Designing a minibinder against an ABC-type transport auxiliary lipoprotein domain

How can a small helical protein hold a surface that is partly oily and partly charged? This site, on the ABC-type transport auxiliary lipoprotein component domain-containing protein of Methylocucumis oryzae, sets nonpolar side chains among acids and bases. Covering the former displaces water favorably, but burying a charge without a partner is costly.

Target sequence: MSGCAGTPATHFYQLSVLTKPKTGFAPRTEPLRIGVGPLALAAVLQREQIVTKEHDNHVAIAEFHHWAEPLQDGLLQVITHNLANIQPEFEFYRYAWSAYGSVDYKIIIDITRLDAVLGQHADLEASWVIMNEAKHQPVLSQRTKLSVPLASDNYLDLVACYNELLVKLTEQIAVSLGFLIHK

Starting binder, 63 residues: MSDDDLDAEELIRRIVRYMRLIEESSDREERRQALAVLFELFREAQKSEKGRELLDEAFAAQQ

Backbone model:
Amino acid sequence: MSGCAGTPATHFYQLSVLTKPKTGFAPRTEPLRIGVGPLALAAVLQREQIVTKEHDNHVAIAEFHHWAEPLQDGLLQVITHNLANIQPEFEFYRYAWSAYGSVDYKIIIDITRLDAVLGQHADLEASWVIMNEAKHQPVLSQRTKLSVPLASDNYLDLVACYNELLVKLTEQIAVSLGFLIHK
Amino acid sequence: MSDDDLDAEELIRRIVRYMRLIEESSDREERRQALAVLFELFREAQKSEKGRELLDEAFAAQQ
């Protein structure tokens, strides 16, 4: 029996960014300016409640476990911050960056899957495209499918798994951006 | 094939090896260290014309 007349407290969760790396220097060359976004999110995830699944066709919507901010905004912020953390030689600008002027490239991201089976695993699937902005042409199109183990059924561990999936996604994007360095 | 060409080919082989390590490792610190090496390899490979050609080929092959 809950301690409050049958209405459990709602818990709010936030995705985490990487801690600051030990970089001491900005690049001496003109850094490429990279726009991050826009980011699309699967419709089932466009809600306040954390969504989990029992299996492929059964989703559970957690009534008392919510994102502290719109998930789309949190994803975009975390991805942008993590890229800047991982590859400090570029300048990264979160969508919509119009106040910052033009960018050299932008990364269009479609999160098609981000879900967890509590006590089993958490999964991310994303399609992402690096666009050359001056030429209005894609230079790379990729699909990333990632899974990490989730050993418990609590939502703090779910969020930690999501943070790790986002780190891995941003690492893959950063590797691809590395080919563009000093071209 | 010149000595510079052989050096560039070696740098590209290392780039591909570190890319695979980063994709496969479940250890965040191992990936962080590999990324630092990988970005240095990208900078080194770009210093020669052969290195830049091989980088372009490797980039296109990801498609």
């Amino acid at each position: 029996m809950s301690g409050c007349a049958g209405t459990p407290a709602t818990h709010f969760y936030q995705l985490s960014v990487l801690t600051k790396p030990k970089t001491g220097f900005a690049p001496r060359t003109e850094p490429l300016r990279i726009g991050v976004g826009p980011l699309a999110l699967a419709a089932v995830l466009q809600r306040e409640q954390i969504v989990t699944k029992e299996h492929d066709n059964h989703v559970a919507i957690a009534e008392f476990h919510h994102w502290a901010e719109p998930l789309q905004d949190g994803l975009l912020q975390v991805i942008t911050h993590n890229l800047a953390n991982i590859q400090p030689e570029f300048e990264f600008y979160r969508y919509a960056w119009s106040a910052y002027g033009s960018v050299d490239y932008k990364i269009i991201i479609d999160i098609t899957r981000l879900d967890a089976v509590l006590g089993q695993h958490a999964d991310l699937e994303a399609s992402w495209v690096i666009m050359n902005e001056a030429k209005h042409q894609p230079v790379l199109s990729q699909r990333t499918k990632l899974s990490v183990p989730l050993a418990s059924d609590n939502y703090l561990d779910l969020v930690a798994c999501y943070n790790e999936l986002l780190v891995k996604l941003t690492e893959q994007i950063a590797v691809s951006l590395g080919f563009l360095i000093h071209k | 094939m010149s000595d510079d060409d052989l050096d560039a080919e070696e740098l590209i082989r290392r780039i591909v090896r570190y890319m695979r390590l980063i994709e496969e490792s479940s250890d965040r610190e191992e990936r962080r260290q590999a990324l630092a090496v990988l970005f240095e390899l990208f900078r080194e490979a770009q210093k020669s014309e052969k290195g830049r050609e091989l980088l372009d080929e490797a980039f296109a092959a990801q498609q």

Every structure and outcome here is a computational prediction, and none comes from an assay. Each mutant is compared with the parent sequence, meaning the best design so far. All substitutions are in the binder.

How does F39I+R43V+Q63R alter the interaction with the target?

Result: The predicted interaction is greatly diminished. In the parent, F39 lies against target I86, Q87 and A174, R43 forms a salt bridge with target E89, and Q63 touches target L140. The mutant cannot be placed reliably, so no single substitution can be blamed.

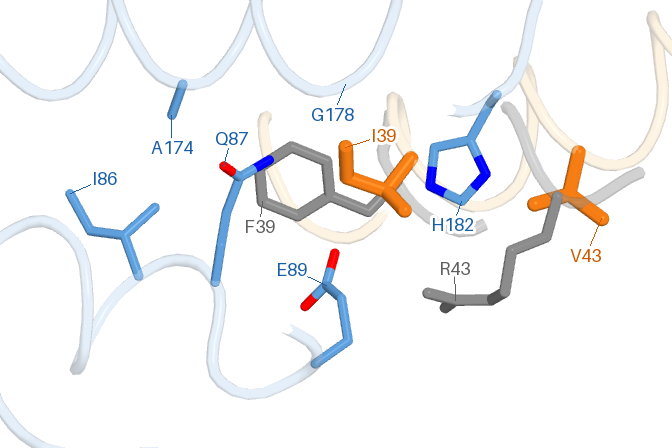
F39I and R43V near target I86, Q87, E89 and A174, with old side chains gray, new ones orange and target residues blue. Only one of the repeated predictions is pictured each time, with dashes for its possible hydrogen bonds; some don't hold up in repeat predictions, and the text doesn't count them.

Is I12V+F59W+A60E a stronger or weaker binder than the parent sequence?

Result: Stronger, by prediction, and it becomes the parent. On the third helix, W59 keeps the phenylalanine's contacts with target L140 and F179, trading V139 and L180 for S176. Binder F42 also reaches target H182, while binder Q62 loses a backbone hydrogen bond. Positions 12 and 60 make no steady contact, so the larger ring is a plausible but unproven cause.

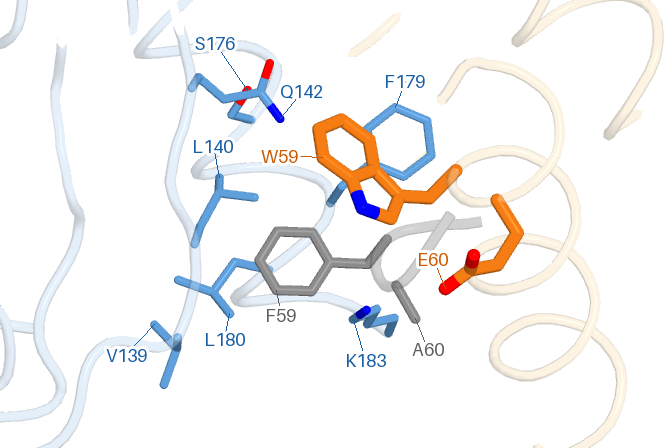
F59W and A60E near target L140, S176 and F179.

Would the binder bind better or worse after R31K+Q63F?

Result: Much worse, the prediction suggests. Parent R31 bridges target E164 and E171, and Q63 now donates or accepts a hydrogen bond with target Q142. Lysine offers fewer hydrogen-bond donors and phenylalanine's ring none, but without a dependable bound structure either could be responsible.

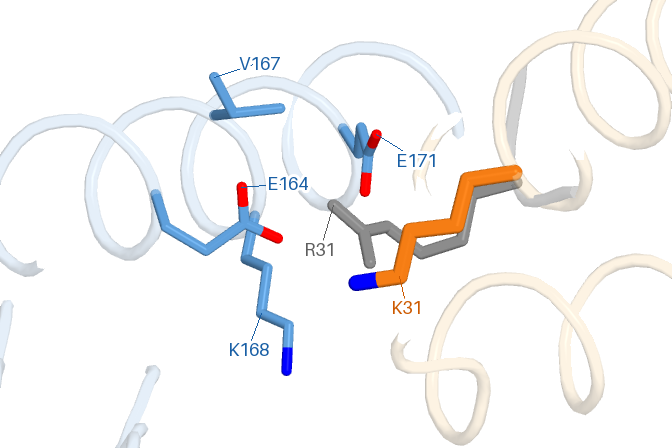
R31K, laid onto the parent's pose, near target E164, K168 and E171.

Would E23Q+Q46N strengthen the binder's grip?

Result: Yes, predicted binding strengthens, and both are kept. Q23 drops a negative charge and grazes target Q172, while the shorter N46 still rests on target H182. Binder M19 and L55 lose contact with target F179 and K183, respectively. The contacts do not explain the gain.

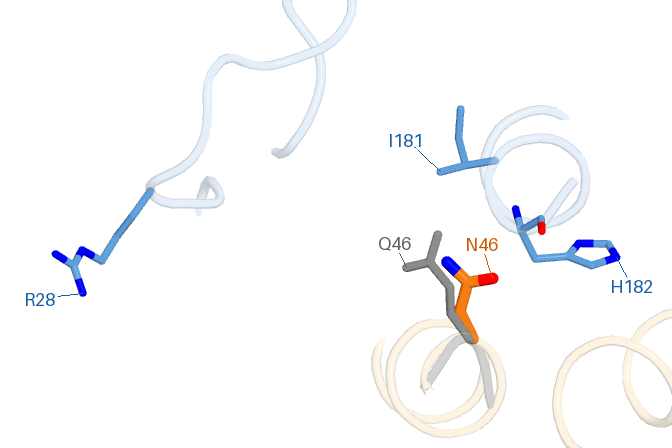
Q46N near the target's R28, I181 and H182.

What does S25A+F39Q+R52Y do to the interaction?

Result: It is greatly diminished in the model. Q39 hydrogen-bonds to target Q87 and the backbone of I86, but gives up the ring's packing against T23, I86 and A174. Binder R28 and R31 both lose their salt bridges to target E164. A25 loses a faint touch on target K168, and position 52 stays clear. The new polar bonds apparently cannot repay these losses.

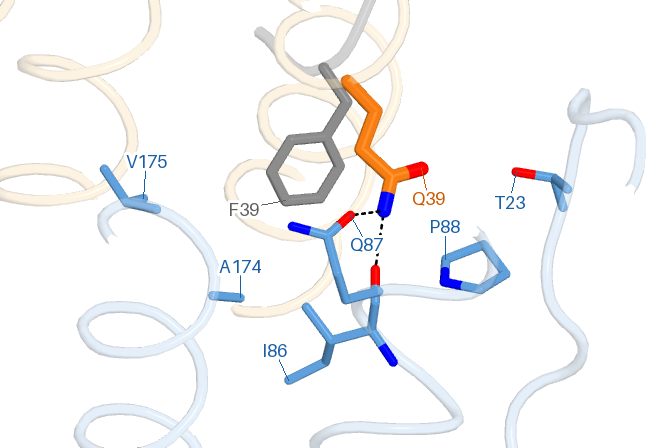
F39Q near target I86, Q87 and A174.

Does L35F+R43G make a stronger binder or a weaker one?

Result: A far weaker one is predicted, with no trustworthy binding arrangement. Parent L35 sits against target E171, where a ring may be too bulky. Glycine removes R43's salt bridge to target E89 and may loosen the second helix.

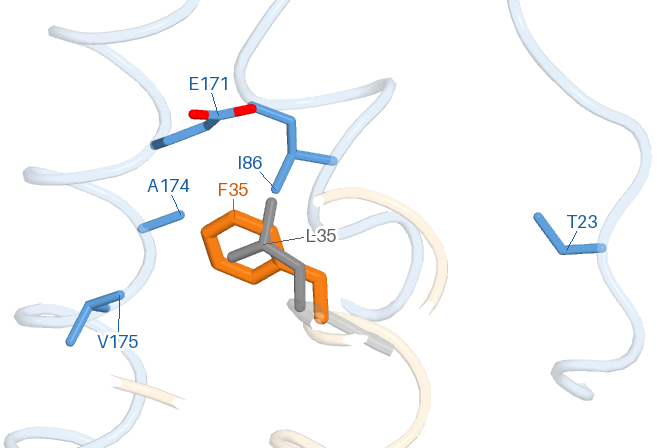
L35F near target I86, E171 and A174.

Is binding better or worse after I22V?

Result: Neither; it should be similar, and the parent stays. On the first helix, valine covers target V175 as isoleucine does, so the extra carbon seems dispensable.

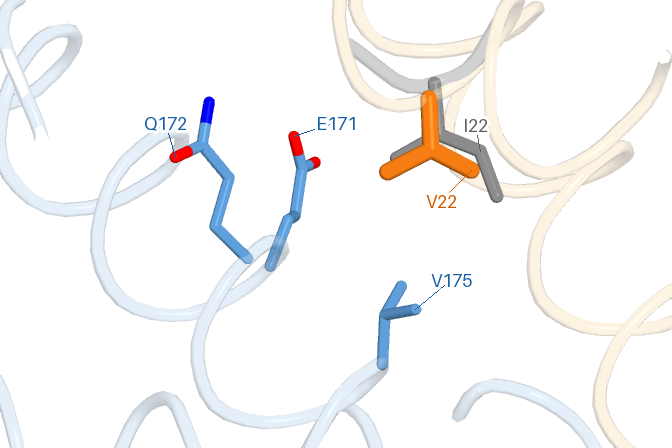
I22V near target E171, Q172 and V175.

Does R31I+F39W+R52G tighten the grip?

Result: No, the predicted grip weakens sharply. I31 touches target E171 but can form neither of arginine's salt bridges. W39 leaves target T23 and I86 for G178 and H182, and hydrogen-bonds to the A174 backbone. G52 merely brushes target K183, and binder R43 loses target E89. The missing charge pairs are a likely contributor.

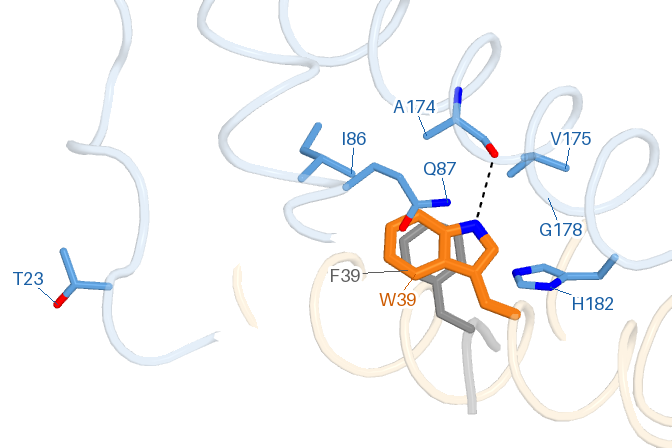
F39W near target I86, A174, G178 and H182.

How does D27S affect the interaction?

Result: The predicted interaction is essentially unaltered, and the substitution is not kept. Neither side chain at this loop position steadily meets the target, although binder F39 gains a contact with target G178.

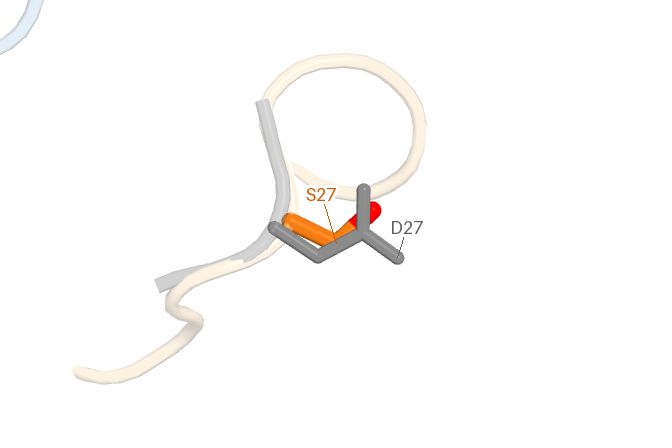
D27S, with no target residue close enough to be drawn.

Which describes D56E, a stronger binder than the parent or a weaker one?

Result: A stronger predicted binder, and the new parent. Aspartate already pairs with target K183. Glutamate keeps that salt bridge and also packs against K183 and F179, probably thanks to its extra methylene. Binder R52 and L55 now touch target K183 too.

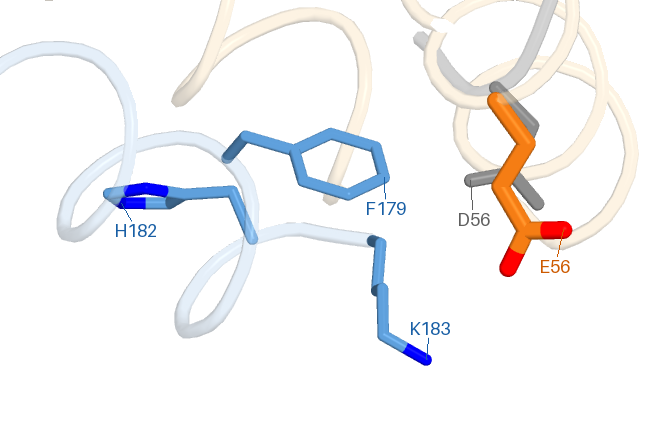
D56E near target F179, H182 and K183.

Would binding be better or worse with L35Y+R52V?

Result: Far worse, as modelled, and the binder docks differently. Parent L35 lies against target I86 and E171, whereas Y35 hydrogen-bonds to Q87 and E89 and lies along V175, G178, F179 and H182. Position 52 moves from target K183 to E164. The ring may not fit leucine's space, although the paired substitution leaves this uncertain.

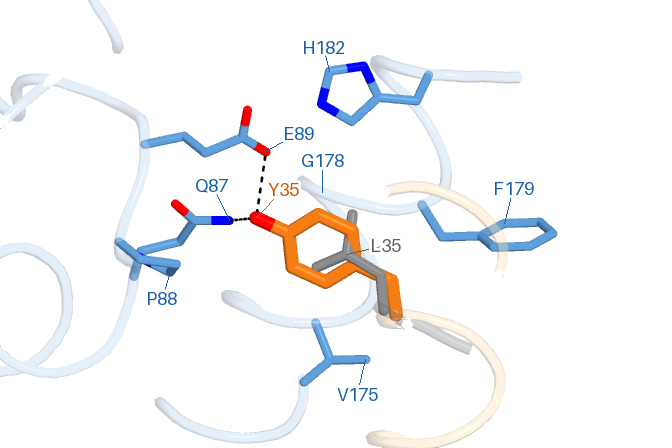
L35Y, with the old binder laid onto the new pose, near target Q87, E89 and F179.

Would R31K alone strengthen the hold?

Result: No, the predicted hold is much weaker. Lysine keeps the salt bridge to target E171 but loses E164, and remains near the like charge of target K168. Binder R28 also loses target E164, while binder I22 and F39 slip off target V175 and I86. Charge alone is evidently insufficient: arginine's broad guanidinium group probably spans both acids as lysine's amine cannot.

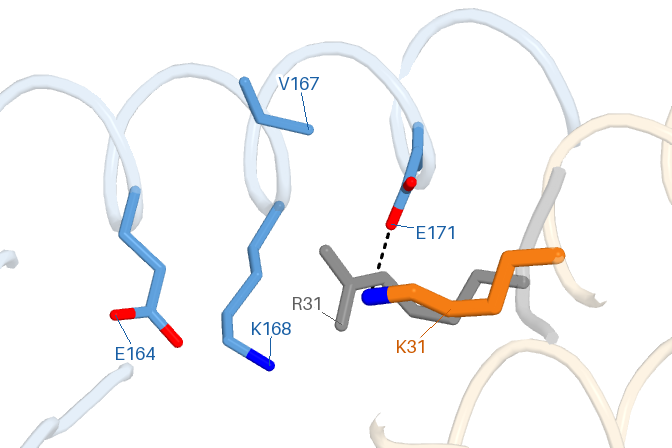
R31K near target E164, K168 and E171.

How does S26G+R52L change the interaction?

Result: It is greatly diminished, by prediction. Loop position 26 shifts a glancing contact from target K168 to E164. L52 still touches target K183, but binder L55 loses both H182 and K183. These modest changes hardly explain so large a drop, though added loop flexibility could contribute.

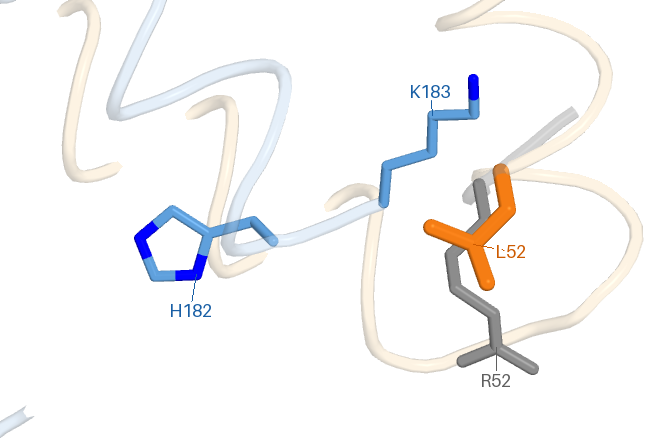
R52L near target H182 and K183.

Is L55A a stronger or weaker binder?

Result: Weaker, according to the model. Leucine lies against target F179, H182 and K183, while alanine only skims F179. Binder E56 also loses its packing on target K183. This position appears to need enough nonpolar bulk to reach all three.

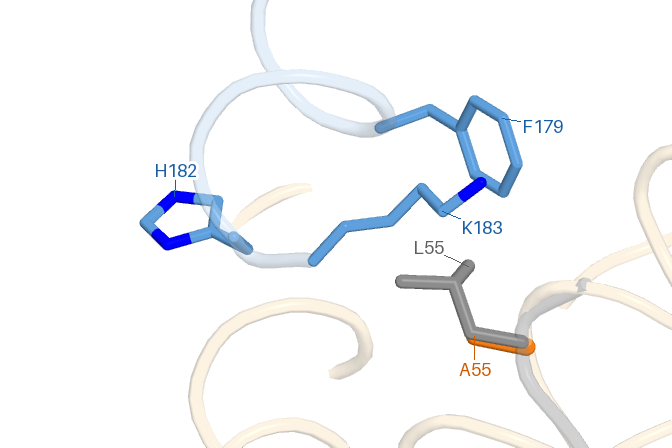
L55A near target F179, H182 and K183.

Would the binder fare better or worse after L55I+W59Y?

Result: Predicted binding is much worse. I55 retains only target F179, perhaps because branching near the backbone shortens its reach, and binder R43 loses target H182. Y59 keeps tryptophan's packing partners and adds hydrogen bonds to target Q142 and S176, yet these do not rescue the pair.

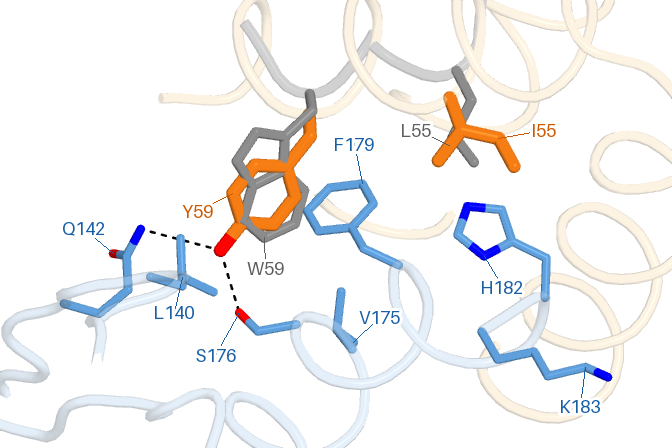
W59Y and L55I near target Q142, S176, F179 and K183.

The best design overall carries I12V+E23Q+Q46N+D56E+F59W+A60E. It is predicted to bind far better than the start, with a confidently modelled interface.

Final binder: MSDDDLDAEELVRRIVRYMRLIQESSDREERRQALAVLFELFREANKSEKGRELLEEAWEAQQ

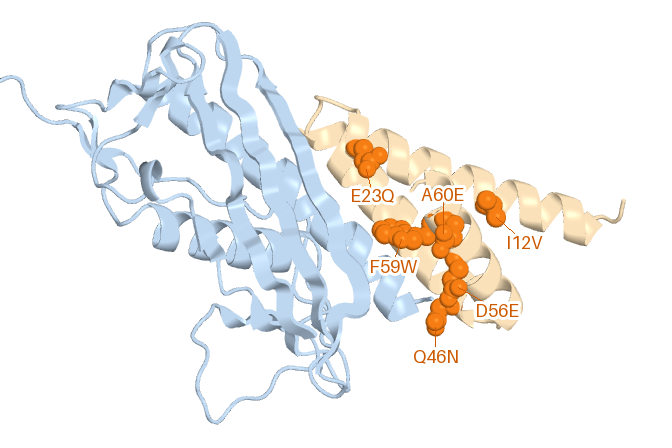
The final complex, with the target pale blue, the binder pale orange and side chains that differ from the start as orange spheres.

What does this target want from a binder? The predictions favor a nonpolar core with charge pairs around it. Binder M19, I22 and L38 cover target V175, with valine also tolerated at 22. Binder L35 and F39 meet target I86, and F42, L55 and W59 surround target F179. Around them, the favored pairs are binder R28 with target E164, R31 with target E164 and E171, R43 with target E89, and E56 with target K183.

The clearest evidence, from single substitutions, favors arginine over lysine at 31, leucine over alanine at 55 and glutamate over aspartate at 56. Combined mutants more tentatively favor tryptophan at 59, and argue against aromatic rings at 35 or replacing F39, R43 or R52. Avoid trading nonpolar packing or salt bridges for new hydrogen bonds, which here repeatedly accompany weaker predicted binding.